Engineer: The target is a response regulator receiver domain from Citreimonas salinaria: MRNVGTTSVLILDDEVIVALDLAQTVEDAGFSVSGPFHAAAPALQAIEQAPPRAAILDVNLGGQKTSRDVAALLSDMDVPFIFLTGYDVSGSDVLEAFPAVERVSKPVDMVGLIGWVQKTVVR

The starting binder is a nanobody: QVQLQESGGGLVQAGGSLRLSCAASGRTSGLRIMGWFRQAPGKEREFVAAVRMSSGRTYNADSVKGRFTISRDNAKNTVSLQMNSLKPEDTAVYYCAAYAVSSRDGRGSTYWGQGTQVTVSS

Modelled complex:
């Protein structure tokens, strides 16, 4: 059974416009959004205070920063998540650390991403 | 694709106001978000404000909250940025940005204007 309005999907992406569009798309599908966050630290704080039901994580967060620590925390808490991957290969060690985690390349296929959210959260 | 035309930049004294406009043309059926970024000399481009074209919901950077207001006109695919209580640190090139999603494959792209200079003198 879908728990619309109380189900939180965390969004982490340093590209502000992309993050806002992801948030709109998730909300239009009937889910609440945690964030969107543009850096790892506020995302980690939010997760510790209230774990989300699922998360969408950009691998690269600008500069040399990645979402590795956020992914590790979510994994420890058994919260499912999906990676967004860019053209840049600088996040390959993060992806190798989480080989079973599903990935969506940028530019994001929103139909596919929402399908994953719906399947993941409703279970 | 999407072409963006900015207007309204200029020179203004601290405490003054300016209004920027940006009109989108071309393949505008997939427009979802329009907004403004700025880049000061020697700094990275930073987010200023954005609006969701479907709902009118707005988002502002903390540095401009309470001073800048973004608004949209869906009939004209135009957004405006009202900038009040301007400070010297608001001096920058302001860029219009638009995010559009292709109806063909559902993928999105960000488009950028040429930029308009805003200069706030003390």
């Amino acid at each position: 059974m879908r728990n619309v309005g109380t189900t939180s999907v965390l969004i982490l992406d340093d590209e502000v416009i992309v993050a806002l569009d992801l948030a709109q798309t998730v909300e239009d599908a009937g889910f609440s959004v945690s964030g969107p966050f543009h850096a790892a630290a506020p995302a980690l704080q939010a997760i510790e205070q209230a774990p989300p039901r699922a998360a969408i994580l950009d691998v690269n967060l600008g500069g040399q920063k990645t979402s590795r620590d956020v992914a590790a925390l979510l994994s420890d808490m058994d919260v499912p998540f999906i990676f967004l991957t860019g053209y840049d290969v600088s996040g390959s060690d993060v992806l190798e650390a989480f080989p079973a985690v599903e990935r969506v390349s940028k530019p994001v296929d929103m139909v596919g991403l929402i399908g994953w959210v719906q399947k993941t959260v409703v279970r | 694709q999407v072409q963006l035309q900015e207007s309204g930049g200029g020179l203004v004294q601290a405490g003054g106001s300016l209004r920027l406009s940006c009109a989108a043309s071309g393949r505008t059926s997939g427009l979802r978000i329009m907004g403004w970024f700025r880049q000061a000399p020697g700094k990275e481009r930073e987010f200023v404000a954005a609006v969701r074209m479907s709902s009118g919901r707005t988002y502002n950077a903390d540095s401009v909250k309470g001073r800048f207001t973004i608004s949209r006109d869906n009939a004209k695919n135009t957004v405006s940025l009202q900038m009040n209580s301007l400070k010297p640190e608001d001096t920058a090139v302001y860029y219009c940005a638009a995010y559009a999603v292709s109806s063909r494959d559902g993928r999105g792209s960000t488009y950028w204007g040429q930029g308009t200079q805003v200069t706030v003198s003390s």

With both chains numbered sequentially, how does it sit?

Analyst: Mostly against a target helix. The binder's Ile33, Phe37, Phe47, Tyr59 and Tyr99 cover a hydrophobic patch formed by the target's Val16, Ile17 and Leu20. Binder Arg32 forms a salt bridge with target Asp21, binder Arg52 and Arg57 pair with target Glu27, and CDR3 reaches a target loop at Pro107. All structures and binding effects here are computed, not measured.

Engineer: What does the mutation Arg32Ser do in CDR1?

Analyst: Predicted binding is about the same. Arginine's salt bridge to target Asp21 and hydrogen bond to Thr25 give way to a serine hydrogen bond with Asp21, which apparently suffices. The starting design remains the parent sequence.

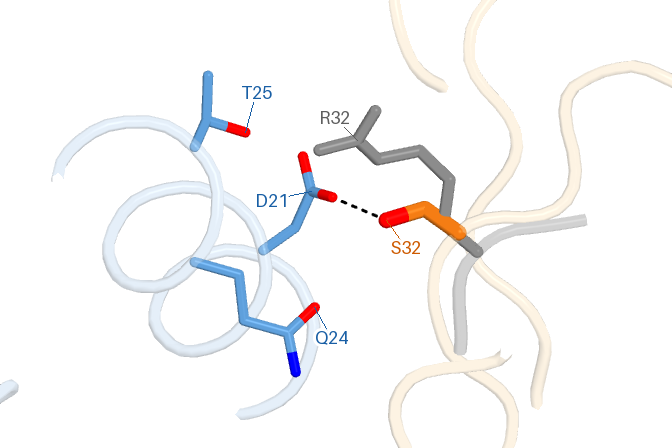
Arg32Ser near target Asp21, Gln24 and Thr25, with the old side chain gray, the new one orange and target residues blue. In every panel, a dashed line is a polar contact in that particular model; the text counts only contacts that most of the models share.

Engineer: And Arg32Lys+Tyr59Leu, in CDR1 and CDR2?

Analyst: That is predicted to weaken binding greatly, leaving no reliable placement for the binder. Leucine may cover target Leu20 less well than tyrosine's ring, and lysine has fewer hydrogen-bond donors than arginine, but the two effects cannot be separated.

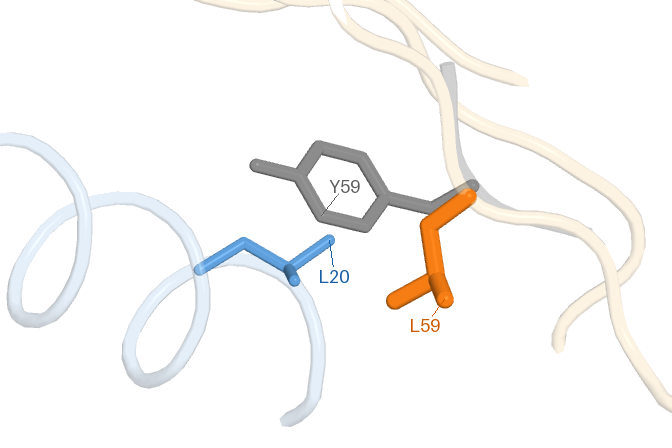
Tyr59Leu beside target Leu20, with the variant laid onto the earlier design's pose.

Engineer: What about Arg32Lys+Gly108Leu?

Analyst: Again, a large predicted weakening, with the binding geometry uncertain. The original Gly108, in CDR3, only grazes target Pro107. Lys32 is common to both pairs, making it a suspect without establishing its role.

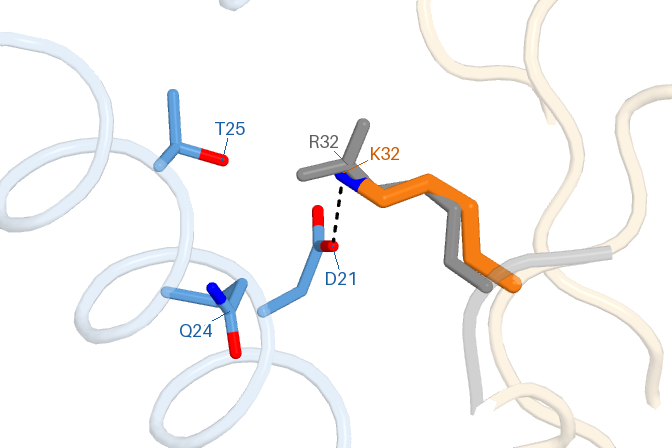
Arg32Lys near target Asp21, Gln24 and Thr25.

Engineer: How does Ile33Glu fare in CDR1?

Analyst: It is predicted to weaken binding sharply, and no dependable pose emerges. Isoleucine rests against target Ile17, Leu20 and Asp21, so glutamate probably puts a charge among hydrophobic groups and beside another acid.

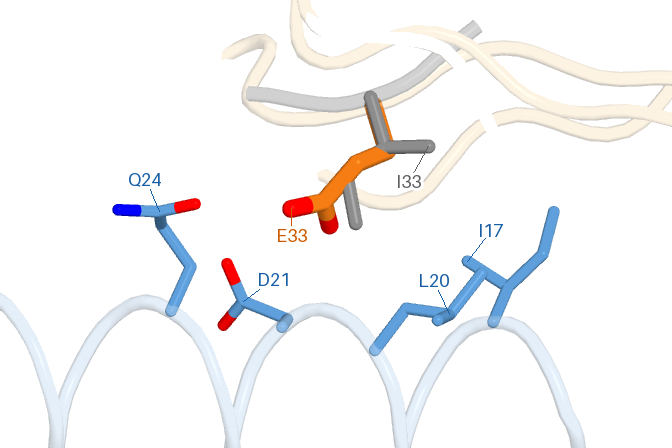
Ile33Glu by target Ile17, Leu20, Asp21 and Gln24.

Engineer: And Thr110Trp in CDR3?

Analyst: Predicted binding is much weaker, and the binder's position is unresolved. Threonine just brushes target Ile17, and the large indole ring may not fit there.

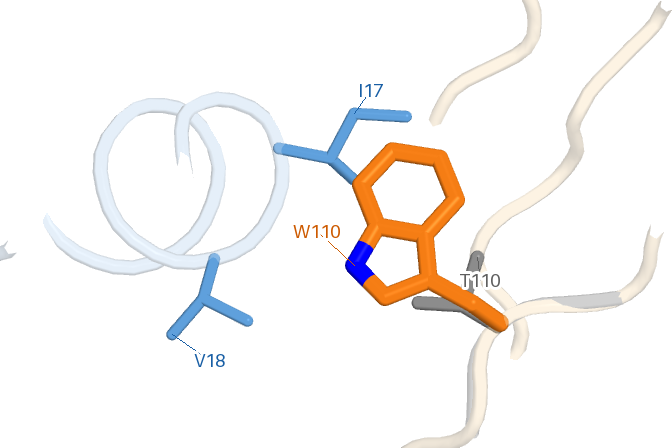
Thr110Trp near target Ile17 and Val18, with the variant laid onto the earlier design's pose.

Engineer: What happens with Ile33Met?

Analyst: This is predicted to strengthen binding. Methionine keeps isoleucine's contacts with target Ile17, Leu20 and Asp21. Meanwhile, binder Arg52 gains a salt bridge to Asp21, and binder Arg57 a hydrogen bond to target Gln24. The flexible, unbranched side chain may let CDR2 settle more favorably. This becomes the parent sequence.

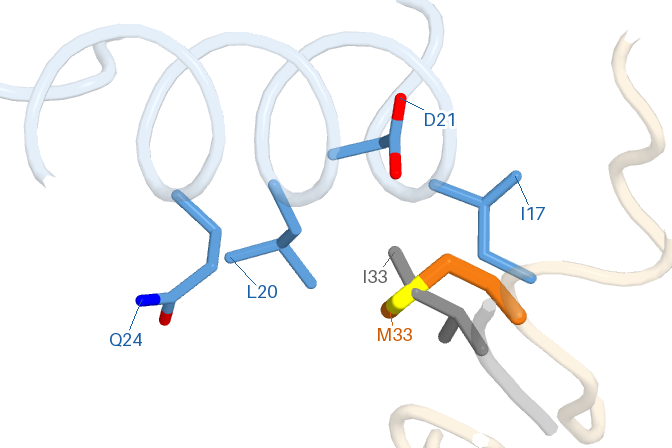
Ile33Met by target Ile17, Leu20, Asp21 and Gln24.

Engineer: On that parent sequence, what does Gly35Ala do?

Analyst: It leaves predicted binding essentially unchanged. The added methyl group turns a marginal contact with target Ile17 into real packing, so there seems to be room, but it brings no clear gain and is not kept.

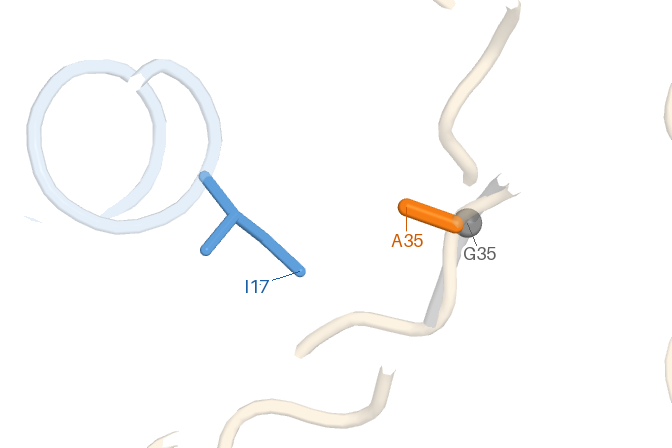
Gly35Ala beside target Ile17.

Engineer: How about Ala50Gly+Gly108Thr, in CDR2 and CDR3?

Analyst: The pair is predicted to weaken binding severely. Binder position 50 loses its packing against target Ile17. In this parent sequence, binder Gly108 makes a backbone-to-backbone hydrogen bond with target Val108, whereas threonine merely skims Pro107. Either loss could matter.

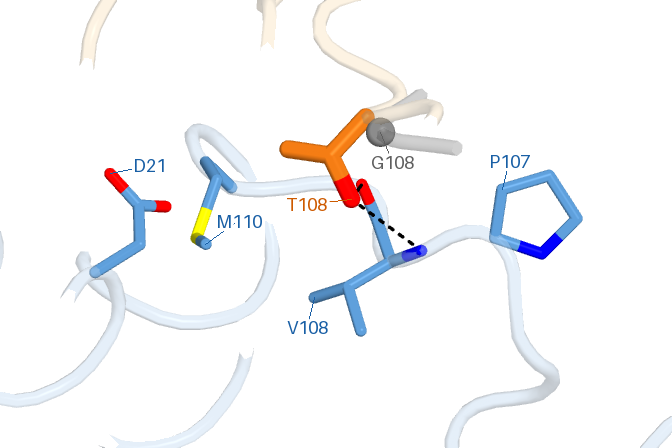
Gly108Thr near target Asp21, Pro107, Val108 and Met110.

Engineer: And Thr110Ile?

Analyst: No appreciable change is predicted. Threonine now lies at the edge of target Val18, and isoleucine nestles against it. A modest hydrophobic group seems tolerated without adding much, so threonine stays.

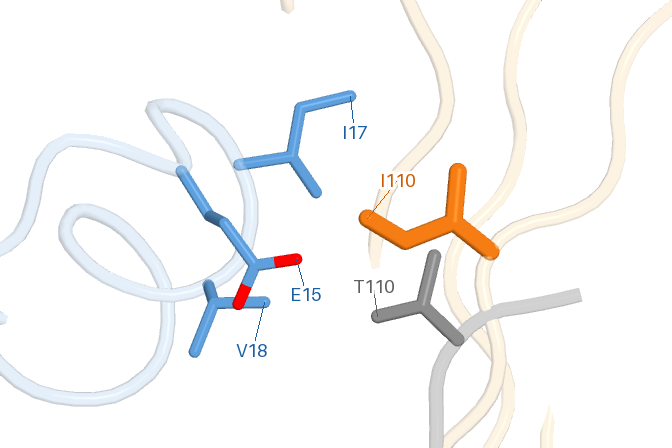
Thr110Ile near target Glu15, Ile17 and Val18.

Engineer: What about reversing a CDR3 charge with Arg107Glu?

Analyst: Predicted binding holds about level. Arginine lies against target Pro107 and Val108 and hydrogen-bonds to the proline's backbone. Glutamate retains only the packing against Pro107, suggesting that the other contacts contribute little. It is not carried forward.

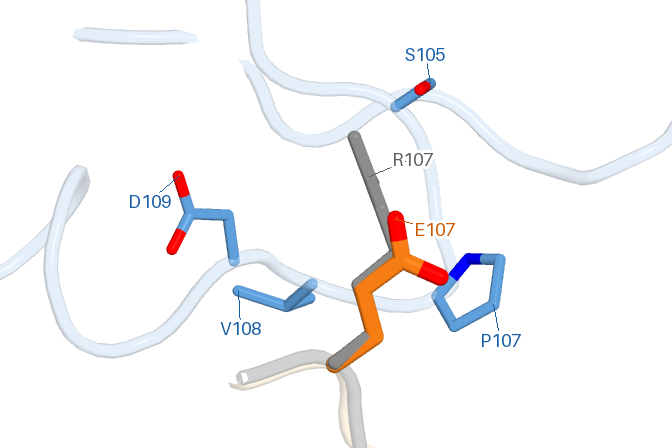
Arg107Glu by target Ser105, Pro107, Val108 and Asp109.

Engineer: What does Arg32Lys+Arg107Leu give?

Analyst: That combination is predicted to weaken binding. Lysine keeps the salt bridge to target Asp21 but loses the Thr25 hydrogen bond, and leucine contacts only target Pro107. Ser32 and Glu107 shed those same contacts without a penalty, so contacts alone don't explain this. Lysine remains a suspect, though never tested alone.

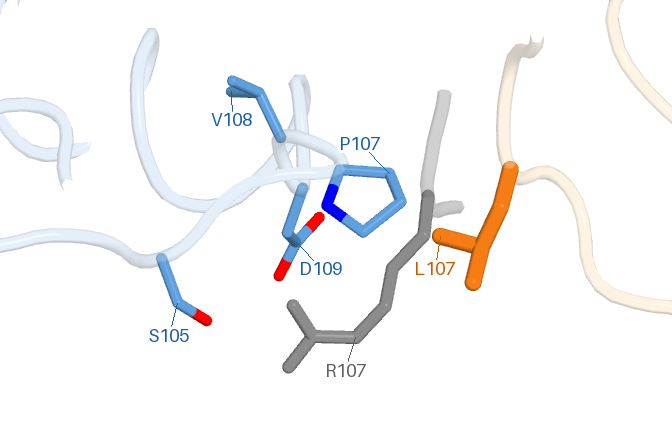
Arg107Leu by target Ser105, Pro107, Val108 and Asp109.

Engineer: And Ser109Ile+Thr110Ala in CDR3?

Analyst: Together they are predicted to weaken binding. Serine lightly contacts target Pro107, and threonine target Val18, while neither replacement maintains a contact. Such small losses explain little, though the loop's shape may also be affected.

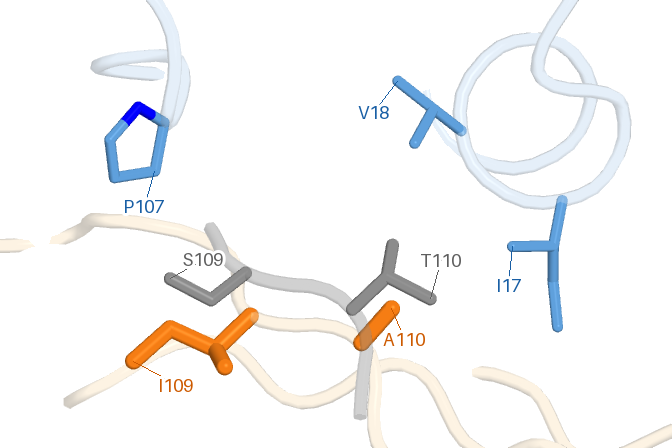
Ser109Ile+Thr110Ala near target Ile17, Val18 and Pro107.

Engineer: How does Tyr99Asn do in CDR3?

Analyst: Binding is predicted to weaken. Tyrosine spans target Ile17, Val18 and Asp21, but asparagine reaches only Ile17. A short polar side chain probably cannot replace the ring's broad coverage of the helix.

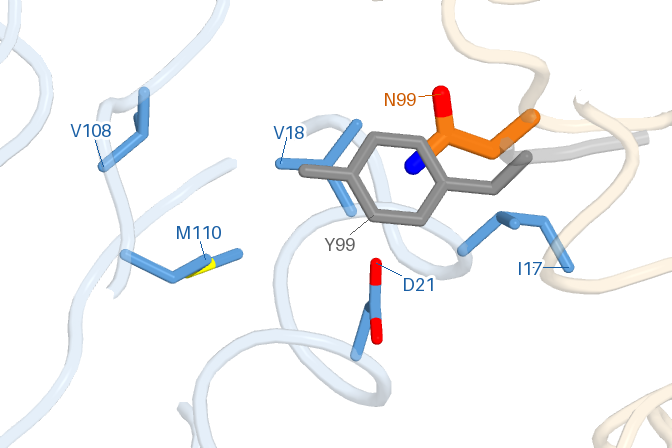
Tyr99Asn near target Ile17, Val18, Asp21, Val108 and Met110.

Engineer: What about Arg107Gly?

Analyst: It makes little difference to predicted binding, so the parent sequence stands. The hydrogen bond disappears, and only faint contacts with target Pro107 and Val108 remain. As with glutamate, this suggests the arginine is dispensable.

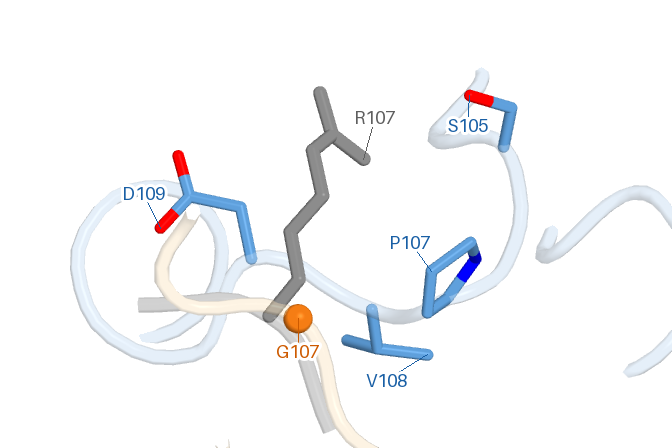
Arg107Gly by target Ser105, Pro107, Val108 and Asp109.

Engineer: And Ala97Gly+Tyr99Gly?

Analyst: This round is predicted to weaken binding. Binder position 97 grazes target Ile17 either way, while position 99 goes from covering the helix to scarcely reaching Ile17. Binder Met33 also loses Ile17, Arg52 trades its Asp21 salt bridge for a hydrogen bond to target Gln24, and Arg57 loses its bond to Gln24. Given the asparagine result, the missing ring is a plausible cause, though Gly97 may contribute.

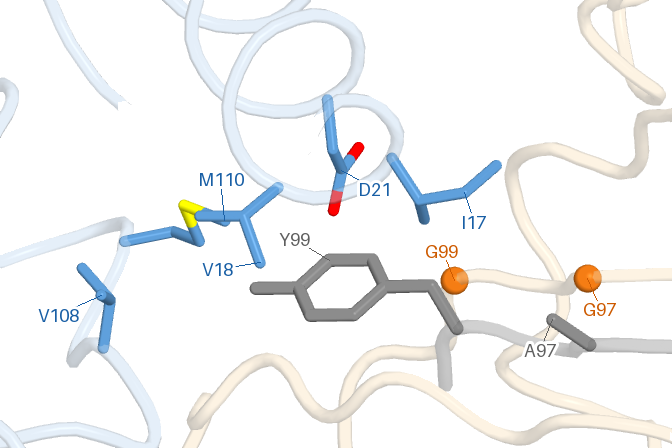
Ala97Gly+Tyr99Gly near target Ile17, Val18, Asp21, Val108 and Met110.

Engineer: What does Ser103Gly+Gly108Leu do in CDR3?

Analyst: It is predicted to strengthen binding and becomes the parent sequence. Binder position 103 has no lasting target contact before or after. At binder position 108, glycine's backbone bond to target Val108 gives way to leucine packing against target Met110. That hydrophobic pairing may help, as may extra loop flexibility from Gly103, but neither is isolated. Leu108 also appears in the much weaker Lys32 pair, so its context seems to matter.

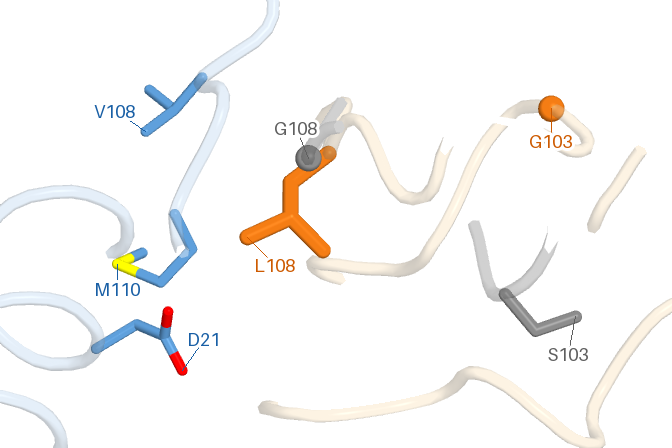
Ser103Gly+Gly108Leu near target Asp21, Val108 and Met110.

Engineer: Which design is best overall?

Analyst: The one carrying Ile33Met+Ser103Gly+Gly108Leu. It is predicted to bind far more strongly than the start, with moderate confidence in the modelled interface.

Its sequence is: QVQLQESGGGLVQAGGSLRLSCAASGRTSGLRMMGWFRQAPGKEREFVAAVRMSSGRTYNADSVKGRFTISRDNAKNTVSLQMNSLKPEDTAVYYCAAYAVSGRDGRLSTYWGQGTQVTVSS

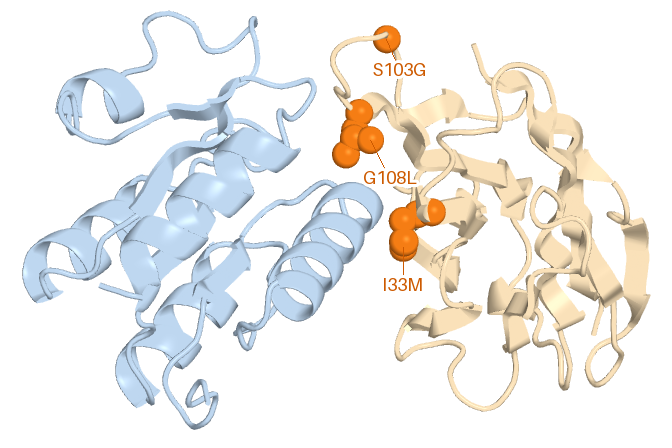
The whole final complex, with the target pale blue, the binder pale orange and side chains that differ from the start as orange spheres.

Engineer: So what does this target want from a binder?

Analyst: The predictions favor hydrophobic coverage of the target helix from Val16 to Leu20, with flexible methionine at binder position 33 and a broad ring at 99. Binder Phe37, Phe47, Ala50 and Tyr59 add to that surface, though none is tested alone. Alongside it, binder Arg32, Arg52 and Arg57 meet the target's acidic Asp21, Glu27 and Asp28, although serine also serves at 32. Leucine at binder 108, together with Gly103, extends the packing to target Met110, while binder 107 tolerates very different side chains.

The predictions disfavor an acid at binder 33, a small residue at 99 and tryptophan at 110. Lysine at 32 warrants caution, since every combination containing it is predicted to weaken binding.